Point mutations in a minibinder against a RimJ/RimL family N-acetyltransferase

The target is a protein N-acetyltransferase of the RimJ/RimL family from Thermomonosporaceae.

Target sequence: MDAFRGDVRLEGERLVLRPFGLDDAPALIDAIRAGEDFLPPNFPDALEAEPLAWFLREGVHKVQRFGLGIHLAVTDRDTGDLRGTIGLFRVNWSHLTSEVGYGMRPSARGRGYATEALSLVSDWALRHCGLFRVELRAMVTNHASIRVARKAGYLREGIARGAERDADGVSRDMVVFSRIATDPPPDGAPRRPPDGASEKLVADDVEGRHR

Starting binder sequence: MTEEEKYQLLVELMRQYVAEQRRKNEQGHFSPDWKEIENRLGKAISVFNDDVVQRVYDQAKKEDAQ

Backbone model:
């Protein structure tokens, strides 16, 4: 839990995952103005500068400070450009479990970024935060998220029947994936899939967040 | 909302959150309502000082243990 509440900076080959900050405000304003749908539901959807600045300074970090969850900016390592968001939620400290979710900006999809981000946060959660298990759930029809989970070394456990309601209030079947802290001795941890994301890019790696 | 109404919402949402964690502990899964509870809790905690949030959390945990 101590690492979970601390400063977080996860560096990968192409990405840096870090807390949101005030410098993200222009990109968030642009995304909201453009109607991009990649942000967690608790993010502001208004373009008012003062509420957004307060949220980026304080509000977005409170879930982390209380161990309830975390929101990380997915940024380009070379340019610093905001590419998306990734986070842990449904955190249970008694059983050391969490769920992971992410959203990629439209311009960042199909480039393997979701796979790299998922690998980075999952390794951090399991190896540094003391979580034992991270779950990823995707609607059975969300083939891009299913592909991302597999590429990030998640194992399919099955179908959770009627486990989540969609935007229309209809209960939907979810494919359940997981990584656990003991994956994979003796084959070595799946630290990430080999970073073949650049060589295995598909045009359409879609975020796994629900709409 | 008044400050008192915001506080009572925080208290109620924290109770629901802790109950969902207990459900996961005992039954192996969260209820279908859990996403909504989590989202609303994230918003509710964001407007209070950390010491207030901590006290509400500690109280909800204490009540749940009884």
């Amino acid at each position: 839990m101590d690492a979970f509440r601390g400063d977080v900076r996860l560096e990968g080959e192409r990405l840096v995952l870090r807390p949101f900050g005030l410098d993200d405000a222009p990109a968030l304003i642009d995304a909201i103005r453009a109607g991009e749908d990649f942000l967690p539901p608790n993010f502001p959807d208004a373009l008012e500068a003062e509420p957004l600045a307060w949220f980026l300074r304080e509000g977005v970090h409170k879930v982390q400070r209380f161990g309830l969850g975390i929101h990380l900016a997915v940024t380009d390592r070379d340019t610093g450009d905001l590419r998306g968001t990734i986070g842990l939620f449904r955190v249970n400290w008694s059983h050391l479990t969490s769920e992971v979710g992410y959203g990629m900006r439209p311009s960042a999809r199909g480039r393997g970024y979701a796979t790299e981000a998922l690998s980075l946060v999952s390794d951090w959660a399991l190896r540094h935060c003391g979580l034992f298990r991270v779950e990823l759930r995707a609607m059975v029809t969300n083939h891009a998220s299913i592909r991302v989970a597999r590429k990030a070394g998640y194992l399919r456990e099955g179908i959770a029947r009627g486990a989540e309601r969609d935007a229309d209030g209809v209960s939907r079947d979810m494919v359940v994936f997981s990584r656990i802290a003991t994956d994979p001795p003796p084959d070595g941890a799946p630290r990430r899939p080999p970073d073949g994301a650049s060589e295995k890019l598909v045009a359409d790696d879609v975020e796994g967040r629900h709409r | 909302m008044t400050e008192e109404e915001k506080y009572q919402l925080l208290v109620e949402l924290m109770r629901q959150y802790v109950a969902e964690q207990r459900r996961k502990n005992e039954q192996g899964h969260f209820s279908p309502d859990w996403k909504e509870i989590e989202n609303r809790l994230g918003k509710a905690i964001s407007v209070f000082n950390d010491d207030v949030v901590q006290r509400v959390y500690d109280q909800a945990k204490k009540e749940d243990a009884q």

All structures described here, and all gains, losses and neutral effects, are computed rather than measured.

1. N39L and predicted binding to the target: the direction is downward. In binder helix 2, N39 rests against target P41, whereas the leucine variant cannot be placed reliably on the target. A branched nonpolar side chain may fit poorly beside this target loop. The starting design remains the incumbent, the best design so far.

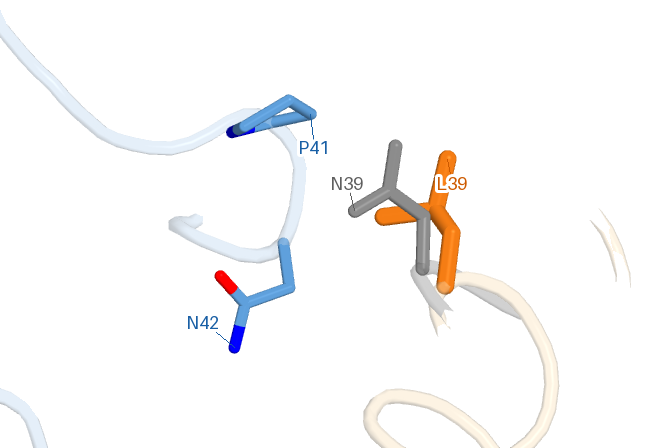
N39L beside target P41 and N42, with the old side chain in gray, the new one in orange and target residues in blue. In every panel, a dashed line is a polar contact in that particular model; the text counts only contacts that most of the models share.

2. Once Q21F is made, the binder is expected to grip the target more loosely than the incumbent does. Q21, in binder helix 1, hydrogen-bonds to target N92 and the backbone of target V91. Phenylalanine cannot form these bonds, which may explain why no dependable complex emerges. Q21 stays.

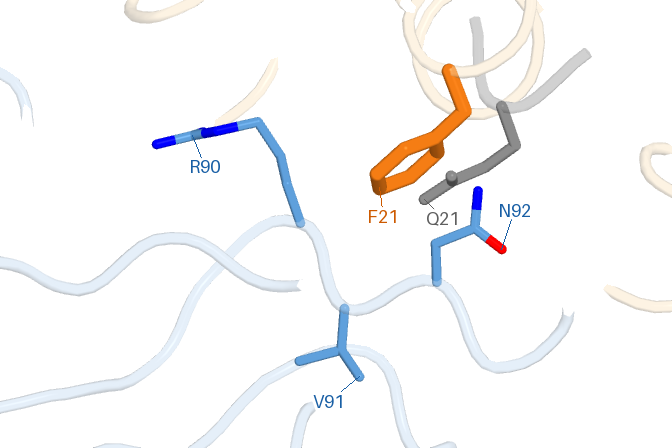
Q21F with target R90, V91 and N92.

3. Against the target, the K43L variant is predicted to perform worse than the incumbent. K43 in binder helix 2 lies against target N42, and with leucine the binding mode becomes uncertain. The polar asparagine plausibly prefers a flexible, polar neighbor, and the lysine is retained.

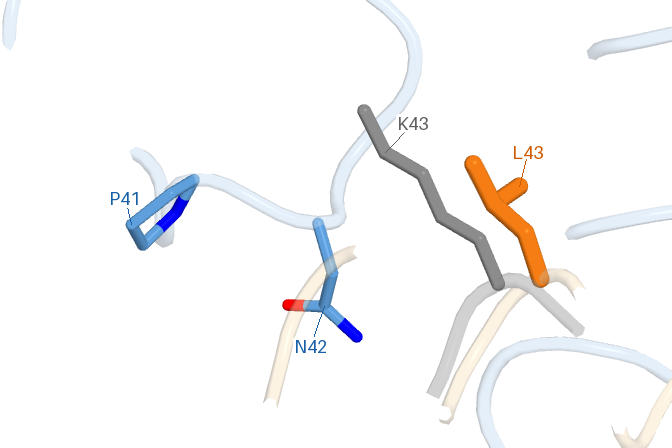
K43L near target P41 and N42.

4. It seems that Y17K, placed in the incumbent, is unfavorable to modelled binding. The ring of Y17, in binder helix 1, meets target L68, while the lysine variant has no well-defined placement. Replacing an aromatic surface with a charge probably spoils this hydrophobic contact. The mutation is dropped.

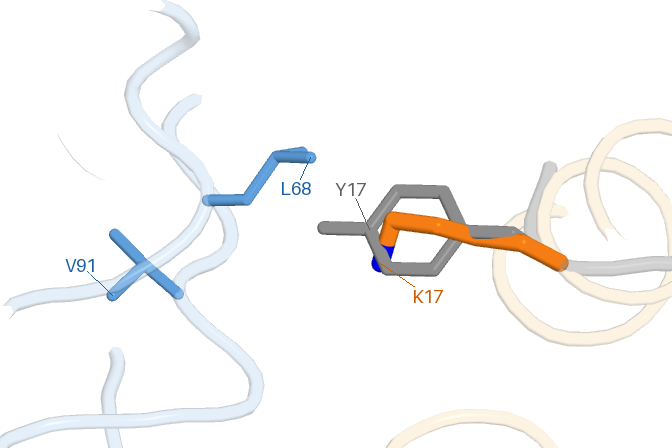
Y17K with target L68 and V91.

5. For E38R, the direction of predicted binding is downward. E38 in binder helix 2 touches target F89 and R90, forming a salt bridge with R90 and a hydrogen bond to its backbone. The variant cannot be positioned with confidence, perhaps because arginine removes the hydrogen-bond acceptor and brings like charges together. E38 is kept.

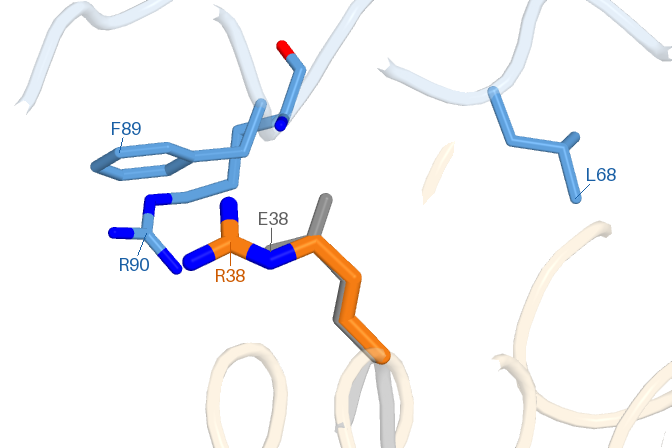
E38R laid onto the earlier design's pose, with target L68, F89 and R90.

6. With N25L, the binder is predicted to hold the target less tightly than the incumbent does. N25 in binder helix 1 hydrogen-bonds to target N92 and, through its own backbone, to target H95. Leucine yields no trustworthy bound arrangement, suggesting that the amide helps seat the helix on this polar loop. The incumbent is unchanged.

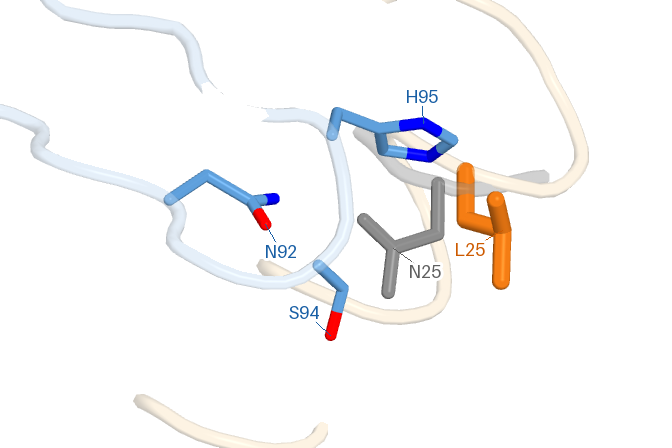
N25L beside target N92, S94 and H95.

7. The V53I variant is computed to perform better against the target than the incumbent. V53 in binder helix 3 contacts target F66; isoleucine keeps that contact and also reaches target K62. Its extra carbon probably fills space between the aromatic ring and the nonpolar stem of the lysine. V53I is carried forward.

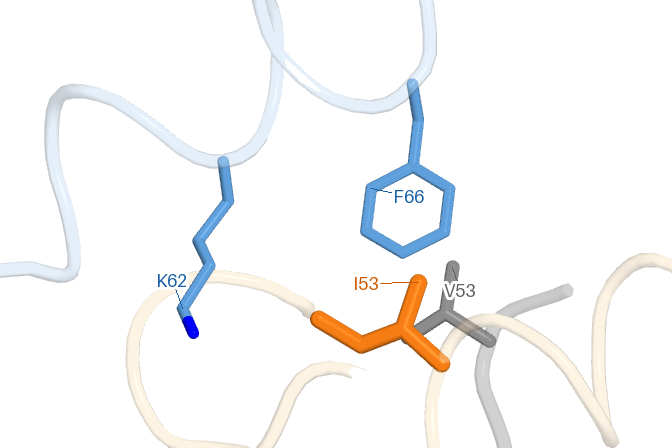
V53I with target K62 and F66.

8. Placed in the incumbent, Q54I appears strongly unfavorable to predicted binding. Q54, also in binder helix 3, leans on target F66, and the isoleucine variant gives no reliable complex. That contact alone does not explain so large a loss, although a side chain branched near the backbone may fit badly here. Q54 stays.

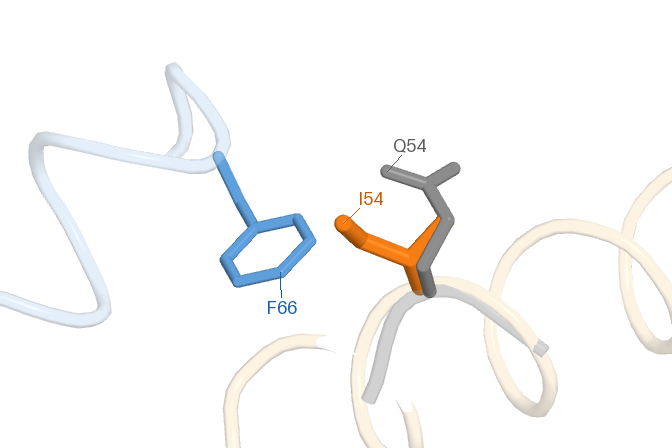
Q54I laid onto the earlier design's pose, with target F66.

9. I45M and predicted binding: the direction is upward. I45 in binder helix 2 sits against target K62 and V63. Methionine preserves these contacts and extends to target F66 and L68, so a longer, unbranched chain seems to cover this largely hydrophobic patch more fully. I45M joins V53I in the incumbent.

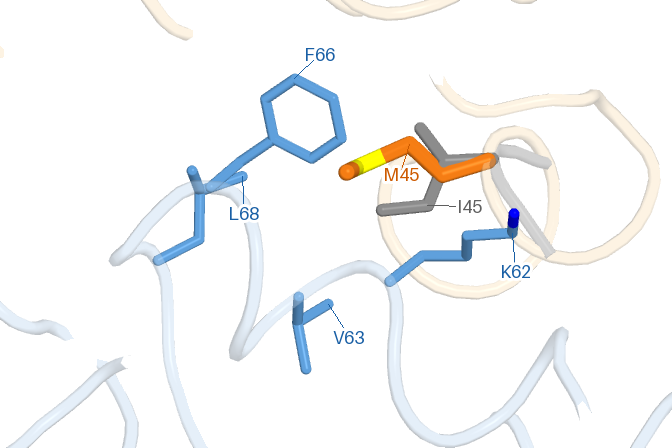
I45M among target K62, V63, F66 and L68.

10. Once Q21N is made, the binder is expected to grip far more loosely than the incumbent does. The hydrogen bonds to target V91 and N92 disappear, and the asparagine finds no lasting partner. Binder N25 also loses its backbone bond to target H95, and binder M45 its contact with target V63. Together with step 2, this suggests that the position needs both the amide and the reach of glutamine, which is retained.

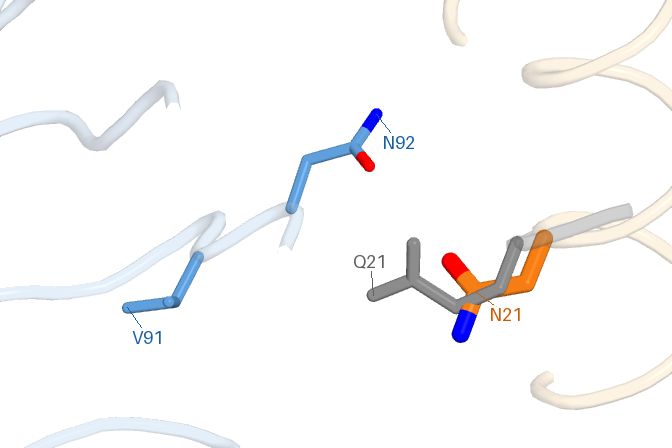
Q21N with target V91 and N92.

11. The G28K variant is predicted to perform far worse than the incumbent. G28, in a binder loop, only grazes target H95. Lysine makes no persistent target contact, and binder N25 no longer rests on target S94. The loop may depend on a backbone shape that glycine adopts more easily. The mutation is not kept.

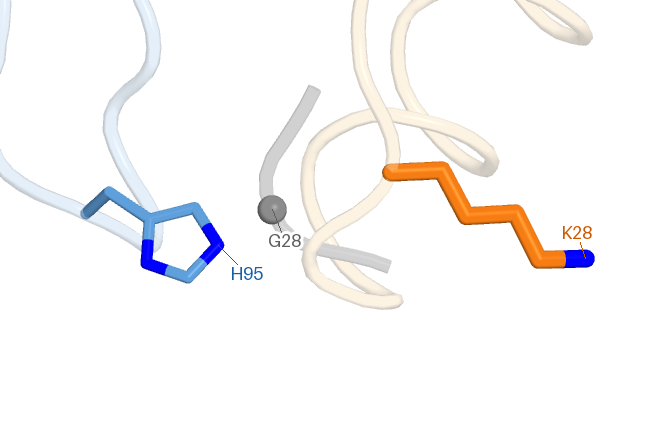
G28K near target H95.

12. S46E, introduced into the incumbent, seems highly unfavorable to modelled binding. S46 in binder helix 2 nestles against target F55 and G59, and its backbone hydrogen-bonds to target W54. The variant's placement is unresolved, possibly because this close approach to the target helix leaves no room for a larger, charged side chain. S46 stays.

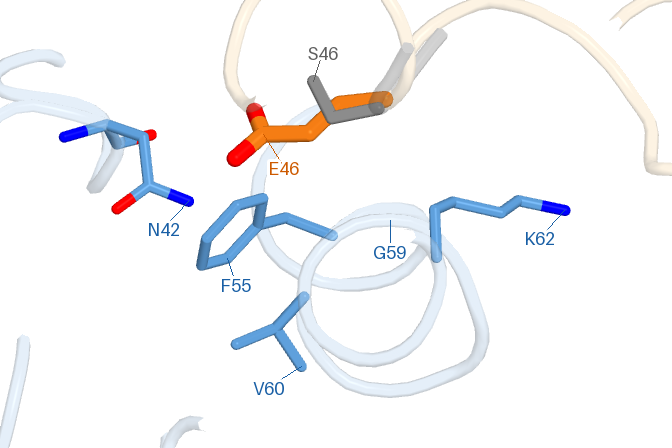
S46E laid onto the earlier design's pose, with target N42, F55, G59, V60 and K62.

13. For M45Q, the direction of predicted binding is sharply downward. Binder M45 spans target K62, V63, F66 and L68, whereas glutamine gives no convincing complex. The two side chains are similar in length, so the gain in step 9 probably requires nonpolar character as well as reach. M45 is retained.

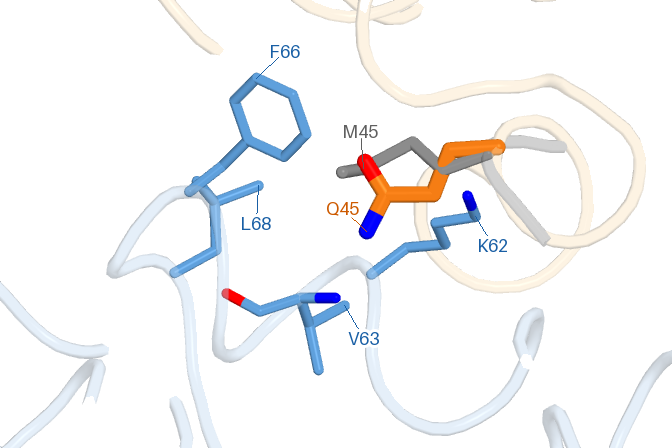
M45Q laid onto the earlier design's pose, with target K62, V63, F66 and L68.

14. With E38L, the binder's predicted grip is much looser than the incumbent's. In the incumbent, E38 shows no salt bridge but still touches target F89 and R90 and hydrogen-bonds to the R90 backbone. The leucine variant cannot be reliably positioned. Neither leucine nor the arginine of step 5 can accept that hydrogen bond, a plausible common cause. E38 stays.

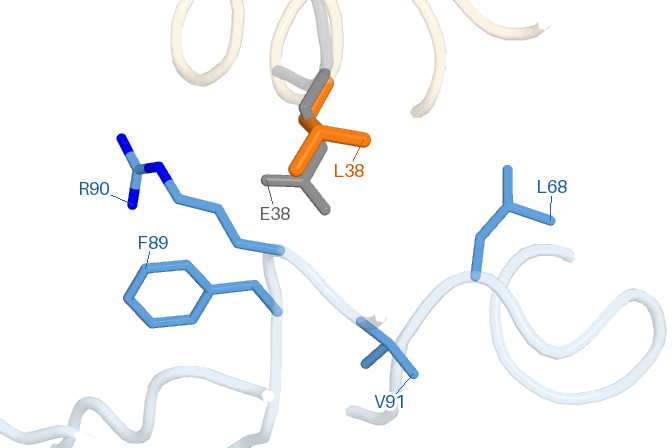
E38L laid onto the earlier design's pose, with target L68, F89, R90 and V91.

15. Against the target, the W34S variant is predicted to perform far better than the incumbent. W34 in binder helix 2 lies against target R90, and serine hydrogen-bonds to that residue instead. Binder K35 gains a contact with target F89 while binder E38 loses its own, and binder N25 parts from target S94. A small hydroxyl group may suit the arginine better than a bulky ring and let the helix settle differently. W34S is carried forward.

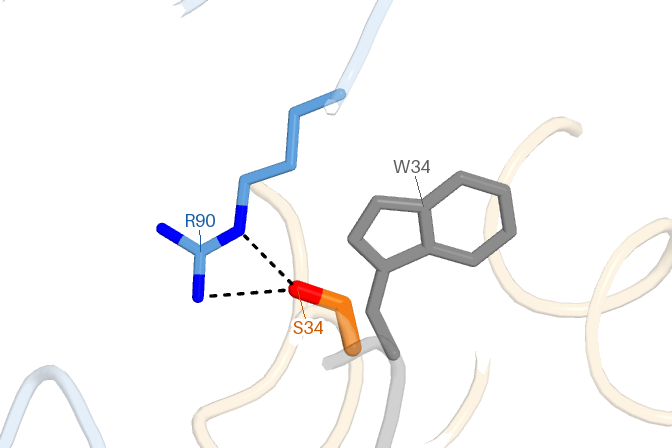
W34S beside target R90.

16. It seems that K35W, placed in the incumbent, is of little consequence for predicted binding. K35 in binder helix 2 contacts target F89 and R90 and forms a salt bridge with target E164. Tryptophan keeps F89 and trades the others for target P41, so added nonpolar contact may roughly offset the lost charge pair. The incumbent keeps K35.

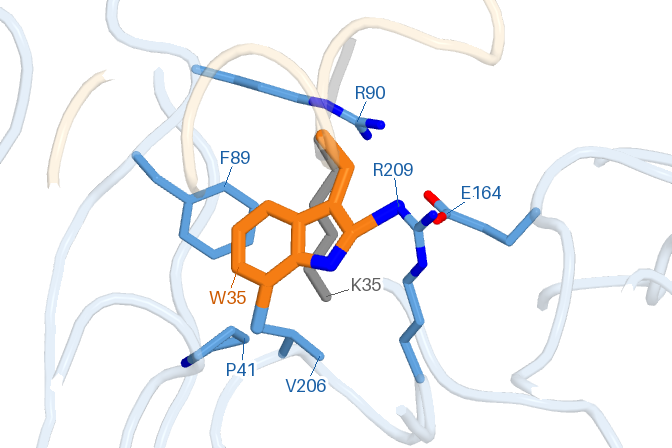
K35W with target residues including P41, F89, R90 and E164.

17. N39M and predicted binding: there is essentially no change. Binder N39 touches target P41, and methionine adds target F89 without evident benefit. The contrast with leucine in step 1 could reflect methionine's flexibility, although the incumbent has also changed since then. N39 is retained.

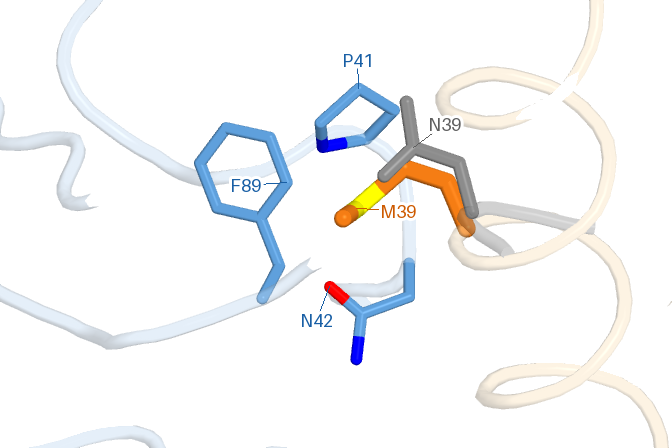
N39M near target P41, N42 and F89.

The best design overall is that of step 15, which carries W34S, I45M and V53I. Its predicted binding is far better than that of the starting design, and its interface is modelled with confidence.

Final binder sequence: MTEEEKYQLLVELMRQYVAEQRRKNEQGHFSPDSKEIENRLGKAMSVFNDDVIQRVYDQAKKEDAQ

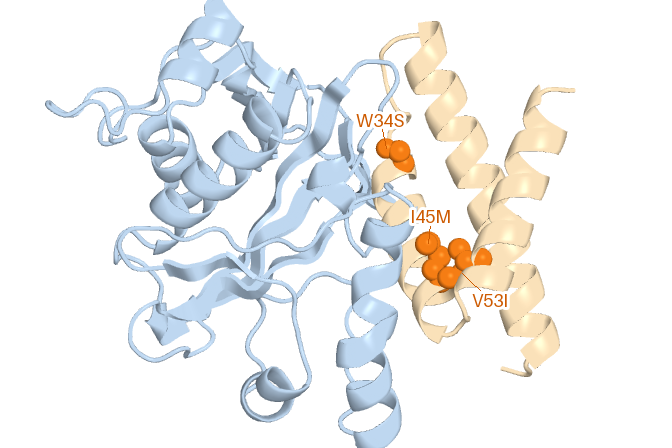
The whole final complex, with the target in pale blue, the binder in pale orange and the side chains that differ from the start as orange spheres.

On the target patch formed by K62, V63, F66 and L68, the predictions favor well-fitted nonpolar side chains: methionine at binder position 45, isoleucine at 53 and the ring of Y17. Alongside, binder D50 forms salt bridges with target K62 and R65, though no step tests it. The predictions also favor keeping binder Q54 beside target F66 and the small S46 against target G59.

Along the target loop from R90 to H95, the predictions favor hydrogen-bonding side chains of suitable length: binder Q21, N25, S34 and E38. Binder positions 35 and 39 tolerate tryptophan and methionine, respectively, without gain. In the binder, the predictions argue against shortening Q21, putting nonpolar residues at 21, 25 or 38, and reversing the charge at 38. They also disfavor tryptophan at 34, lysine at 17 or in place of the loop glycine at 28, leucine at 39 or 43, a polar residue at 45, glutamate at 46 and isoleucine at 54.